Interviewer: What is the target, and where does the binder sit?

Designer: It is an EthD domain-containing protein from Streptomyces brasiliensis, possibly just one domain of it. The binder, a nanobody, covers a helical surface and a neighbouring strand. The structures and outcomes here are all computer predictions, with nothing measured.

Interviewer: The target sequence is: MHIGSACELLVIFARAAEGRREEFVSWYDTVHVPEILAAFPELTEAVRYDLSDIQPHSEANPFGELAEGRPFDSVAVYRVHGSAREVWARIRTCELTRSDAFDYSNLGVLFATA

The starting nanobody is: QVQLQESGGGLVQAGGSLRLSCAVSGSIVTFNVQGWYRQAPGKQREFVASIADKGDTTYRDSVKGRFTISRDNAKNTVYLQMNSLKPEDTAVYYCNAFNFNKGSGVPMPLYWGQGTQVTVSS

Predicted structure:
Amino acid sequence: MHIGSACELLVIFARAAEGRREEFVSWYDTVHVPEILAAFPELTEAVRYDLSDIQPHSEANPFGELAEGRPFDSVAVYRVHGSAREVWARIRTCELTRSDAFDYSNLGVLFATA
Amino acid sequence: QVQLQESGGGLVQAGGSLRLSCAVSGSIVTFNVQGWYRQAPGKQREFVASIADKGDTTYRDSVKGRFTISRDNAKNTVYLQMNSLKPEDTAVYYCNAFNFNKGSGVPMPLYWGQGTQVTVSS
Repeated sequence: MHIGSACELLVIFARAAEGRREEFVSWYDTVHVPEILAAFPELTEAVRYDLSDIQPHSEANPFGELAEGRPFDSVAVYRVHGSAREVWARIRTCELTRSDAFDYSNLGVLFATA
Repeated sequence: QVQLQESGGGLVQAGGSLRLSCAVSGSIVTFNVQGWYRQAPGKQREFVASIADKGDTTYRDSVKGRFTISRDNAKNTVYLQMNSLKPEDTAVYYCNAFNFNKGSGVPMPLYWGQGTQVTVSS
């Protein structure tokens, strides 16, 4: 049986509140990601990376402001069995545990499709 | 293999208390994060509480002050003490456990129990 032949990615760029990165990473990894995976079974895997301090300079790179302005310090990649757009819409309306260590004003979201 | 088994659920009157247990057995019995989740009919599974390896705890706002998560490492068991229960707490309660990998590109495995029913009557 072939379950969910379309496999997409939901990619979330995030940033800790000023001065609270250790708290943010701990909360994100131990509360936030597990809560999302529990609430949305179409999300089959998740990994959070620290975003590298060293990024390509922007002159030939369309993500230049992302690289130079450092609006994010983490990237989380969710594997989606189904539509990343649809699961993101549900995530945005879901009541999830919040943290004062998460800077909700700086969030990037990308969908990648097969 | 890793198995998590919940127990302690049941029927209780509003205002009452229950203590849930989650026993871990198998090839891995030590985890740096363990937690409790719940799912009411027709709703998504939601976070209730977690405890980290240094004893740090986190609670869903609606249960703070009423629920307490604790861990007995000698028994490989995590508890959820639920006081002042409300009908809104009615759900199947699941425990989970995992070891998170700081900065790793490897997917984080989550282990789940099969659930225990908690029913709070008014």

Numbering sequentially along each chain, without an antibody scheme, what touches what?

Designer: The nanobody's framework residues Tyr37, Gln44, Arg45, Phe47 and Trp112 lie along the target between Val31 and Phe40, and its Arg60 forms a salt bridge with target Glu95. Binder Val33, in CDR1, meets target Thr30. CDR3, the third binding loop, spans the helical surface and the strand around target Val47. The parent sequence, against which each variant is judged, is the best design so far.

Interviewer: What do Ser50Tyr in CDR2 and Gly105Val in CDR3 do?

Designer: The predicted effect is negative, with no reliable placement of the binder. Ser50 grazes target Thr30 and Val31, while Gly105 hydrogen-bonds through its backbone to target Tyr49. Either larger side chain might crowd its position.

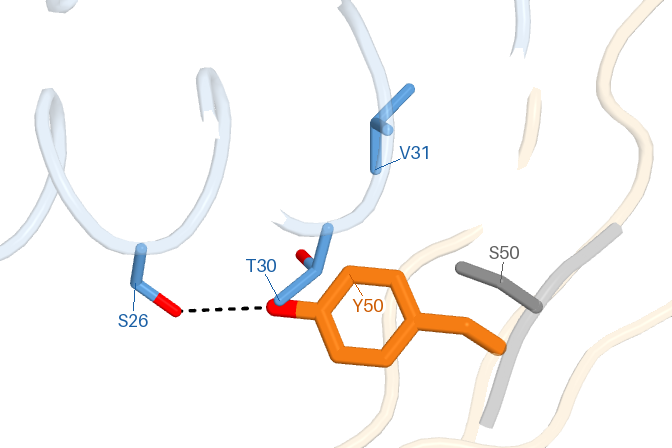
Ser50Tyr near target Ser26, Thr30 and Val31, with the old side chain gray, the new one orange and target residues blue. Throughout, dashed lines are the polar contacts of just the one model drawn; only those that persist from model to model count as bonds in the text.

Interviewer: How about Pro107Arg with Met108Tyr, both in CDR3?

Designer: Computed binding goes up, and both enter the parent sequence. Pro107 rests against target Glu45 and Val47, and Met108 against target Val33. In the variant, Arg107 only brushes target Ala46 and Val47, and Tyr108 skims Glu45. Such light contacts don't explain the gain.

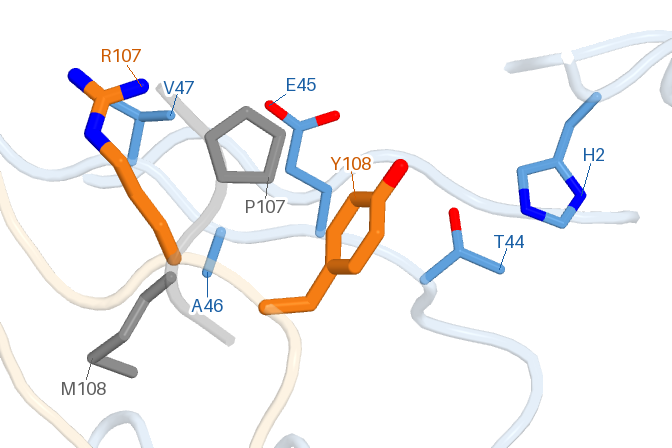
Pro107Arg and Met108Tyr beside target Glu45, Ala46 and Val47.

Interviewer: And Val33Thr with Tyr59Ile?

Designer: Computed binding goes down sharply, and the pose becomes uncertain. Binder Val33 sits against target Thr30, while Tyr59 in CDR2 hardly reaches target Thr97. Threonine keeps valine's shape but adds a hydroxyl, which may be costly to bury, though Ile59 could also be responsible.

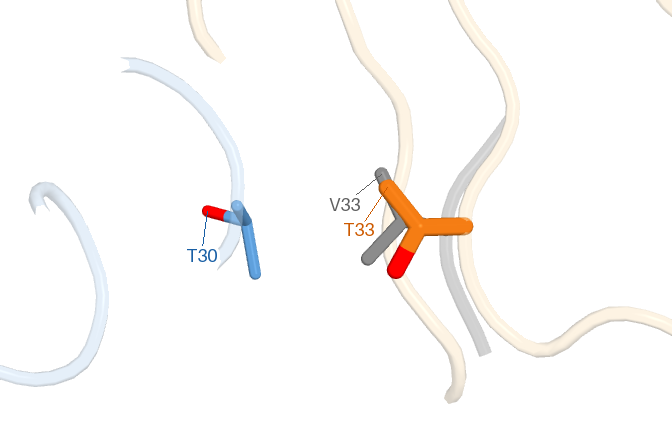
Val33Thr next to target Thr30.

Interviewer: What if CDR3 takes Phe98Leu and Phe100Leu?

Designer: The predicted effect is negative. Leu98 keeps the contact with target Pro34 and Leu100 the one with Asp29, but both lose Thr30. Shrinking the two rings together may leave this patch less well filled.

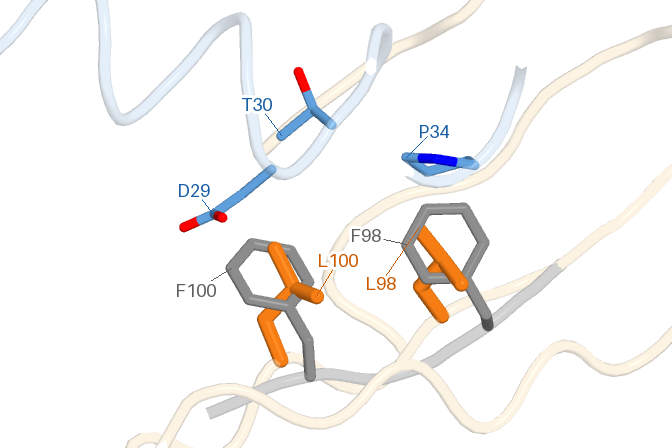
Phe98Leu and Phe100Leu over target Asp29, Thr30 and Pro34.

Interviewer: What comes of Tyr59Gln with Ser104Ala?

Designer: Computed binding goes down. Gln59 gives up the tyrosine's faint touch on target Thr97, and neither serine nor alanine at 104 holds a lasting contact. The contacts offer little explanation.

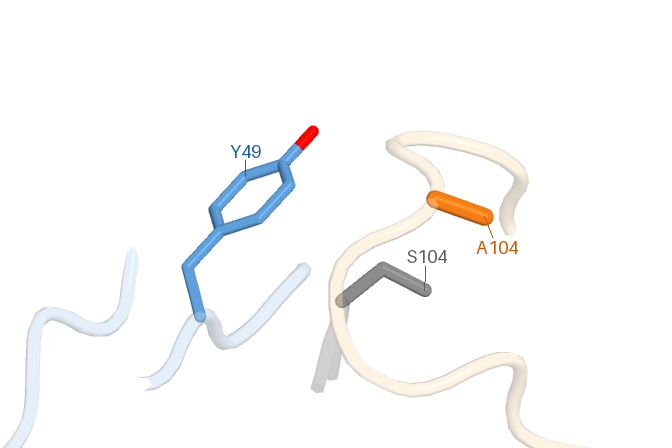
Ser104Ala near target Tyr49.

Interviewer: How does Val33Gln with Phe98Lys fare?

Designer: The predicted effect is strongly negative, with no dependable pose. Binder Val33 and Phe98 together cover target Thr30, and Phe98 also covers Pro34. An amide and a charge probably suit that patch poorly, since burying them means shedding water.

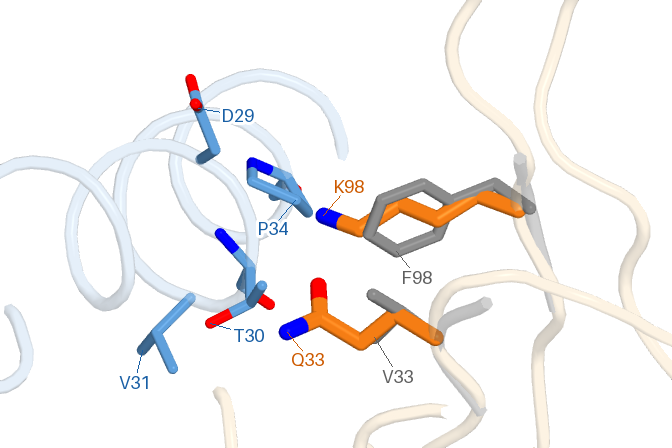
Val33Gln and Phe98Lys by target Asp29, Thr30, Val31 and Pro34.

Interviewer: And Phe98Leu paired with Phe100Gly?

Designer: Computed binding goes down a long way, and the binder has no clear position. The parent's rings cover target Asp29, Thr30 and Pro34. This differs from the double leucine variant only at 100, suggesting that a side chain there matters for packing or for steadying the loop.

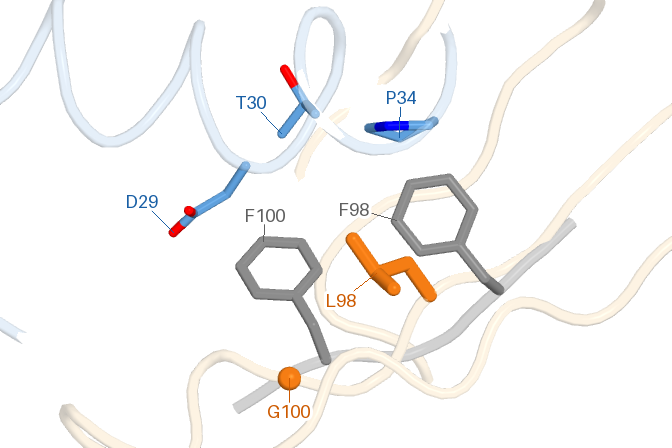
Phe98Leu and Phe100Gly over target Asp29, Thr30 and Pro34.

Interviewer: What about Phe100Ile with Lys102Arg?

Designer: The predicted effect is strongly positive, and the parent sequence takes both. Ile100 meets target Asp29 and Thr30 just as phenylalanine does, while neither residue at 102 has a stable partner. Branched isoleucine might stiffen the loop, but the contacts neither explain the gain nor show which replacement supplies it.

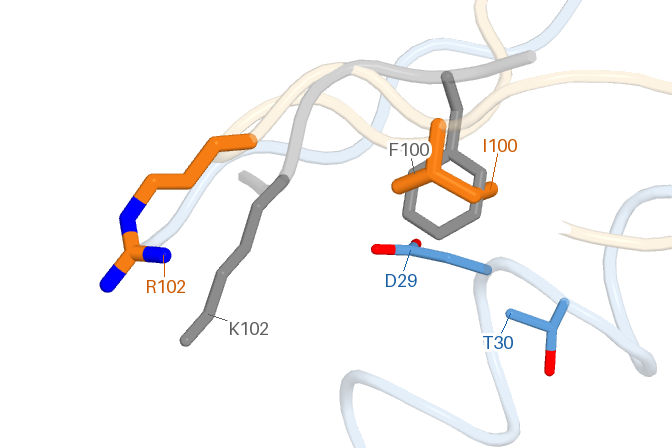
Phe100Ile and Lys102Arg near target Asp29 and Thr30.

Interviewer: Further along CDR3, what do Ser104His and Val106Gly do?

Designer: Computed binding goes down steeply. In the current parent, Ser104 makes a backbone-to-backbone hydrogen bond with target Arg48, and Val106 leans on target Pro34. Both contacts disappear, leaving His104 grazing target Tyr49 and Gly106 grazing Ala46 and Val47. Binder Arg107 gains target Glu45, but Ile100 loses Thr30. Glycine's flexibility may loosen the loop.

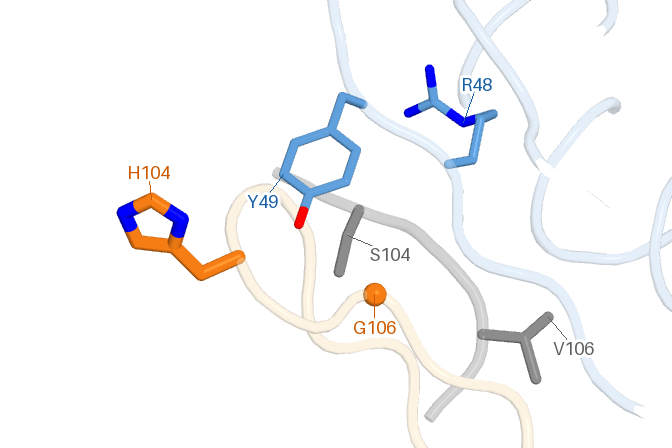
Ser104His and Val106Gly beside target Arg48 and Tyr49.

Interviewer: How about Val33His with Phe98Asn?

Designer: The predicted effect is large and negative, and no trustworthy pose emerges. Polar groups again replace the hydrocarbon over target Thr30 and Pro34. That fits a preference for nonpolar cover, without separating the two positions.

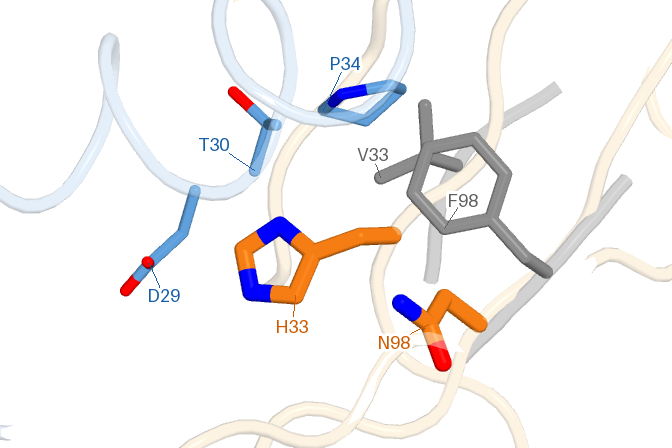
Val33His and Phe98Asn by target Asp29, Thr30 and Pro34.

Interviewer: And Phe98Tyr with Leu110Trp?

Designer: Computed binding goes down. Trp110 extends leucine's contact with target Pro34 to Leu37 and Ala38. Binder Val106 also gains target Arg48, and Arg107 a salt bridge with Glu45. However, Tyr98 keeps only Pro34, and both it and Ile100 lose target Thr30. The added bulk may shift the loop.

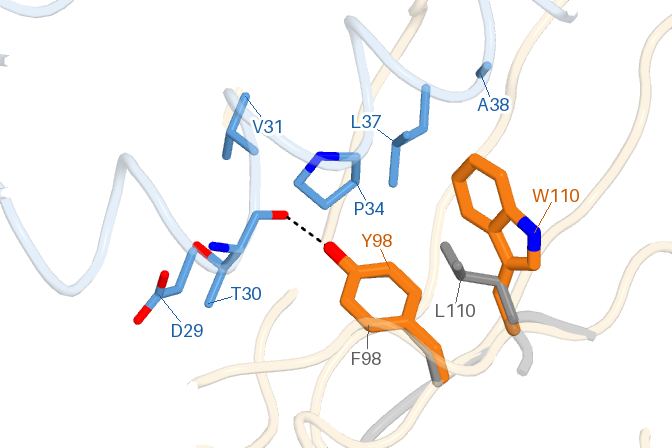
Phe98Tyr and Leu110Trp along target Thr30, Pro34, Leu37 and Ala38.

Interviewer: What happens with Gly105Arg and Val106Met?

Designer: The predicted effect is heavily negative. Where Gly105 only skims target Asp29, Arg105 lies against target Val47 and Tyr49, hydrogen-bonding to the latter. Met106 trades target Pro34 for Asp29 and a backbone bond with Arg48. Meanwhile, framework Gln44 loses its hydrogen bond to the backbone of target Ala39, so the new contacts may come at the expense of the overall fit.

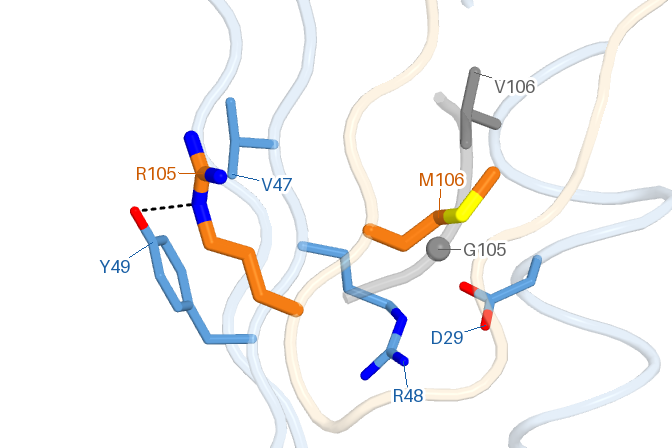
Gly105Arg and Val106Met by target Asp29, Val47, Arg48 and Tyr49.

Interviewer: And Val106Ile with Tyr108Gln?

Designer: Computed binding goes down markedly. Tyr108 now lies against target Leu37, Glu45 and Ala46, hydrogen-bonding to the Ala46 backbone. Gln108 bonds instead to the backbones of target Leu37 and Thr44, while Ile106 keeps Pro34 and adds Leu37 and a backbone bond to Ala46. Binder Phe47 gains contacts, but Phe98 and Ile100 lose target Thr30, and Gln44 loses its bond to Ala39. Removing the ring may unseat the loop.

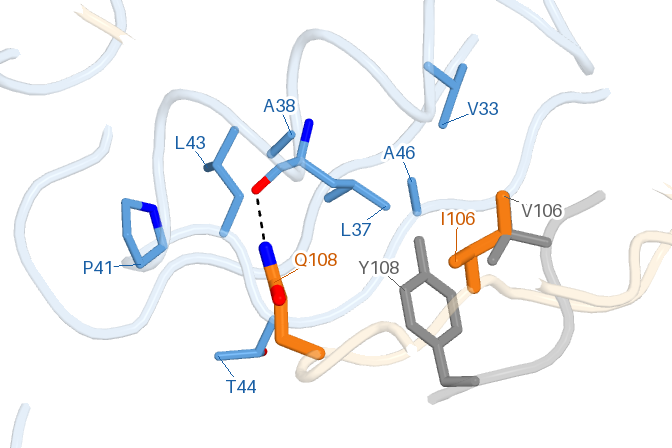
Val106Ile and Tyr108Gln near target Leu37, Thr44 and Ala46.

Interviewer: What do Val106Gln and Leu110Met give?

Designer: The predicted effect is positive, so both join the parent sequence. Position 106 exchanges its contact with target Pro34 for backbone pairing with Arg48. Met110 keeps Pro34 and adds target Leu37, although Ile100 loses Thr30. Flexible methionine plausibly moulds to that nonpolar surface.

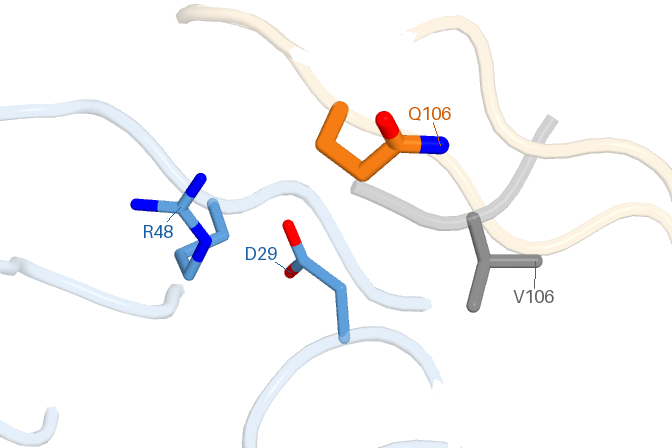
Val106Gln near target Asp29 and Arg48.

Interviewer: What about Asp53Ser in CDR2, with Gln106Val restoring the valine?

Designer: Computed binding is essentially unchanged, and the parent stays. Neither residue at 53 engages the target. Val106 keeps the backbone bond to target Arg48 and also rests against it, so that bond doesn't require glutamine. Binder Arg102 gains a salt bridge with target Asp29 but approaches the like-charged Arg48, which may offset it.

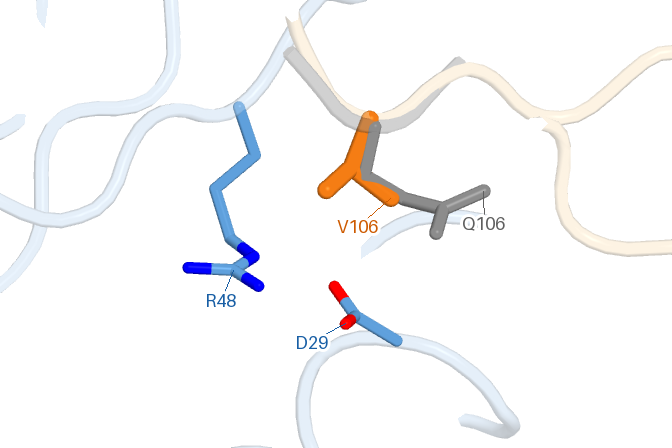
Gln106Val near target Asp29 and Arg48.

Interviewer: And Gln106Val alongside Asn99Leu?

Designer: Here the predicted effect is negative. Position 99 has no lasting target contact either way, but Val106 loses the Arg48 pairing and merely brushes target Asp29, Ala46 and Val47. Since valine is tolerated in the previous variant, Leu99 may be disturbing the loop's shape.

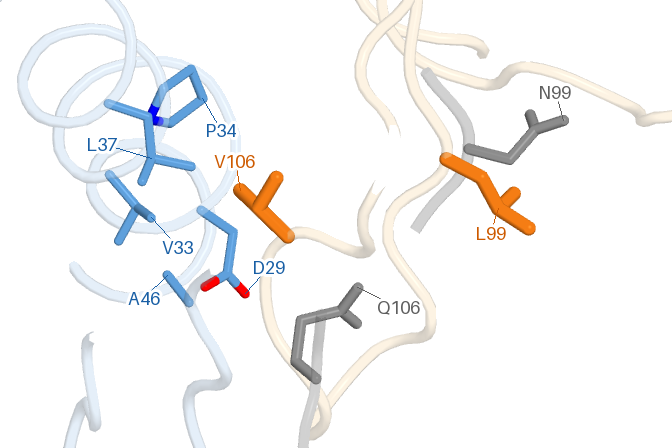
Asn99Leu and Gln106Val, with target Asp29, Val33, Pro34, Leu37 and Ala46.

Interviewer: How about Gln106Val with Phe98Leu?

Designer: Computed binding holds about level, so the parent is retained. Leu98 keeps phenylalanine's contact with target Pro34 and adds Thr30. Val106 preserves the Arg48 pairing, binder Tyr108 gains a hydrogen bond to Arg48, and Arg102 again sits between target Asp29 and Arg48. In this setting, position 98 apparently needs no aromatic ring.

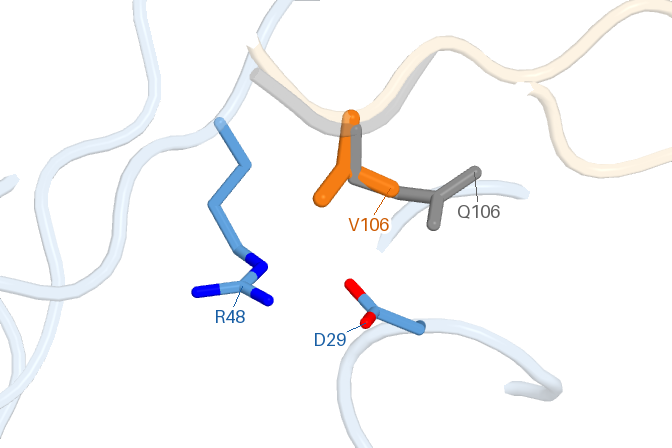
Gln106Val beside target Asp29 and Arg48.

Interviewer: What do Tyr108Ser and Met110Ile do?

Designer: Computed binding goes down. In this parent, Tyr108 hydrogen-bonds to target Asp29 and nestles against target Val33, Pro34, Leu37 and Ala46. Serine holds none of these, and Ile110 keeps Pro34 but loses Leu37. Binder Gln106 also loses its Arg48 bond and Arg107 its contact with target Val47, suggesting that this packing helps hold the loop against the strand.

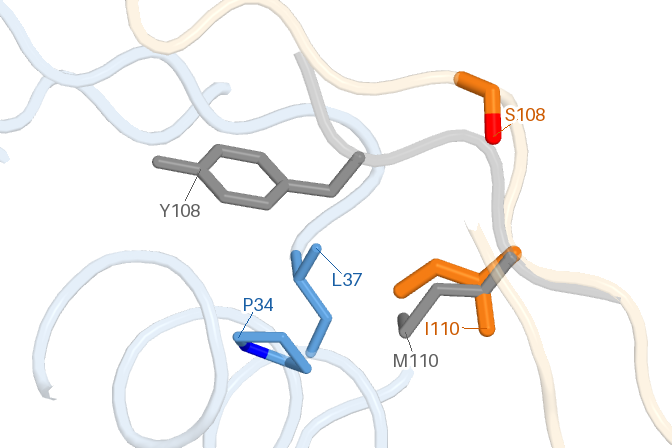
Tyr108Ser and Met110Ile over target Pro34 and Leu37.

Interviewer: And Gly105Trp with Gln106Met?

Designer: The predicted effect is sharply negative. Both parent residues pair through their backbones with target Arg48. Trp105 instead lies against target Glu45, Val47 and Val77, and the backbone bond at 106 moves to Ala46. Binder Phe47 gains target Thr97, and Arg102 sits by Asp29 and Arg48, but the bulky ring probably pushes the loop out of register with the strand.

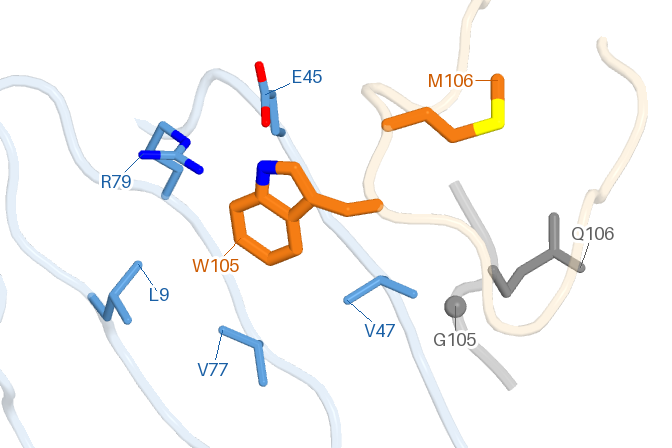
Gly105Trp and Gln106Met near target Glu45, Val47 and Val77.

Interviewer: Which design comes out best overall?

Designer: The one carrying Phe100Ile, Lys102Arg, Val106Gln, Pro107Arg, Met108Tyr and Leu110Met, all in CDR3. Its computed binding is far above the starting design's, and its interface is predicted with confidence.

Its sequence is: QVQLQESGGGLVQAGGSLRLSCAVSGSIVTFNVQGWYRQAPGKQREFVASIADKGDTTYRDSVKGRFTISRDNAKNTVYLQMNSLKPEDTAVYYCNAFNINRGSGQRYPMYWGQGTQVTVSS

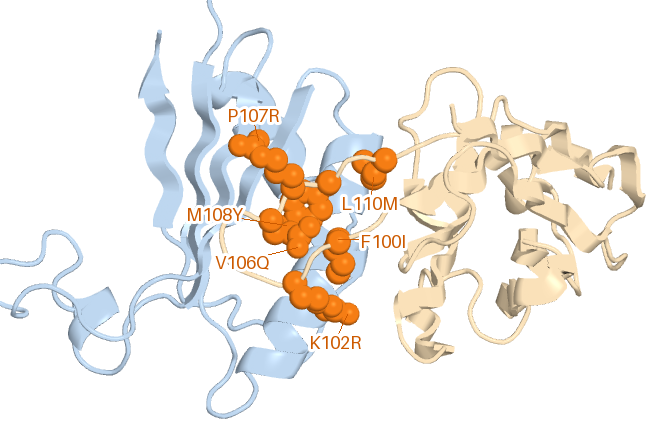
The final complex, with the target pale blue, the binder pale orange and side chains that differ from the start as orange spheres.

Interviewer: So what does this target want from a binder?

Designer: The predictions favor nonpolar cover on its helical surface: binder Val33 on target Thr30, phenylalanine or leucine at 98 on Pro34, Ile100 by Asp29, and Met110 on Pro34 and Leu37. Binder Tyr108 fills the space between helix and strand and hydrogen-bonds to target Asp29.

Along the strand, they favor backbone pairing with target Arg48, through Gly105 and either glutamine or valine at 106. Binder Ser104 bonds to the backbone of target Asp50, Arg107 rests on Val47, and Arg102 bonds to Ser26. The framework contacts, including binder Gln44 with target Ala39 and Arg60 with Glu95, persist but are never varied directly.

The predictions disfavor variants with polar residues at binder positions 33 and 98, glycine at 100 or 106, larger residues at 105, or no ring at 108. Because replacements come in pairs, these preferences are inferences. Extra contacts alone are a poor guide, and the favored designs keep CDR3 seated against both helix and strand.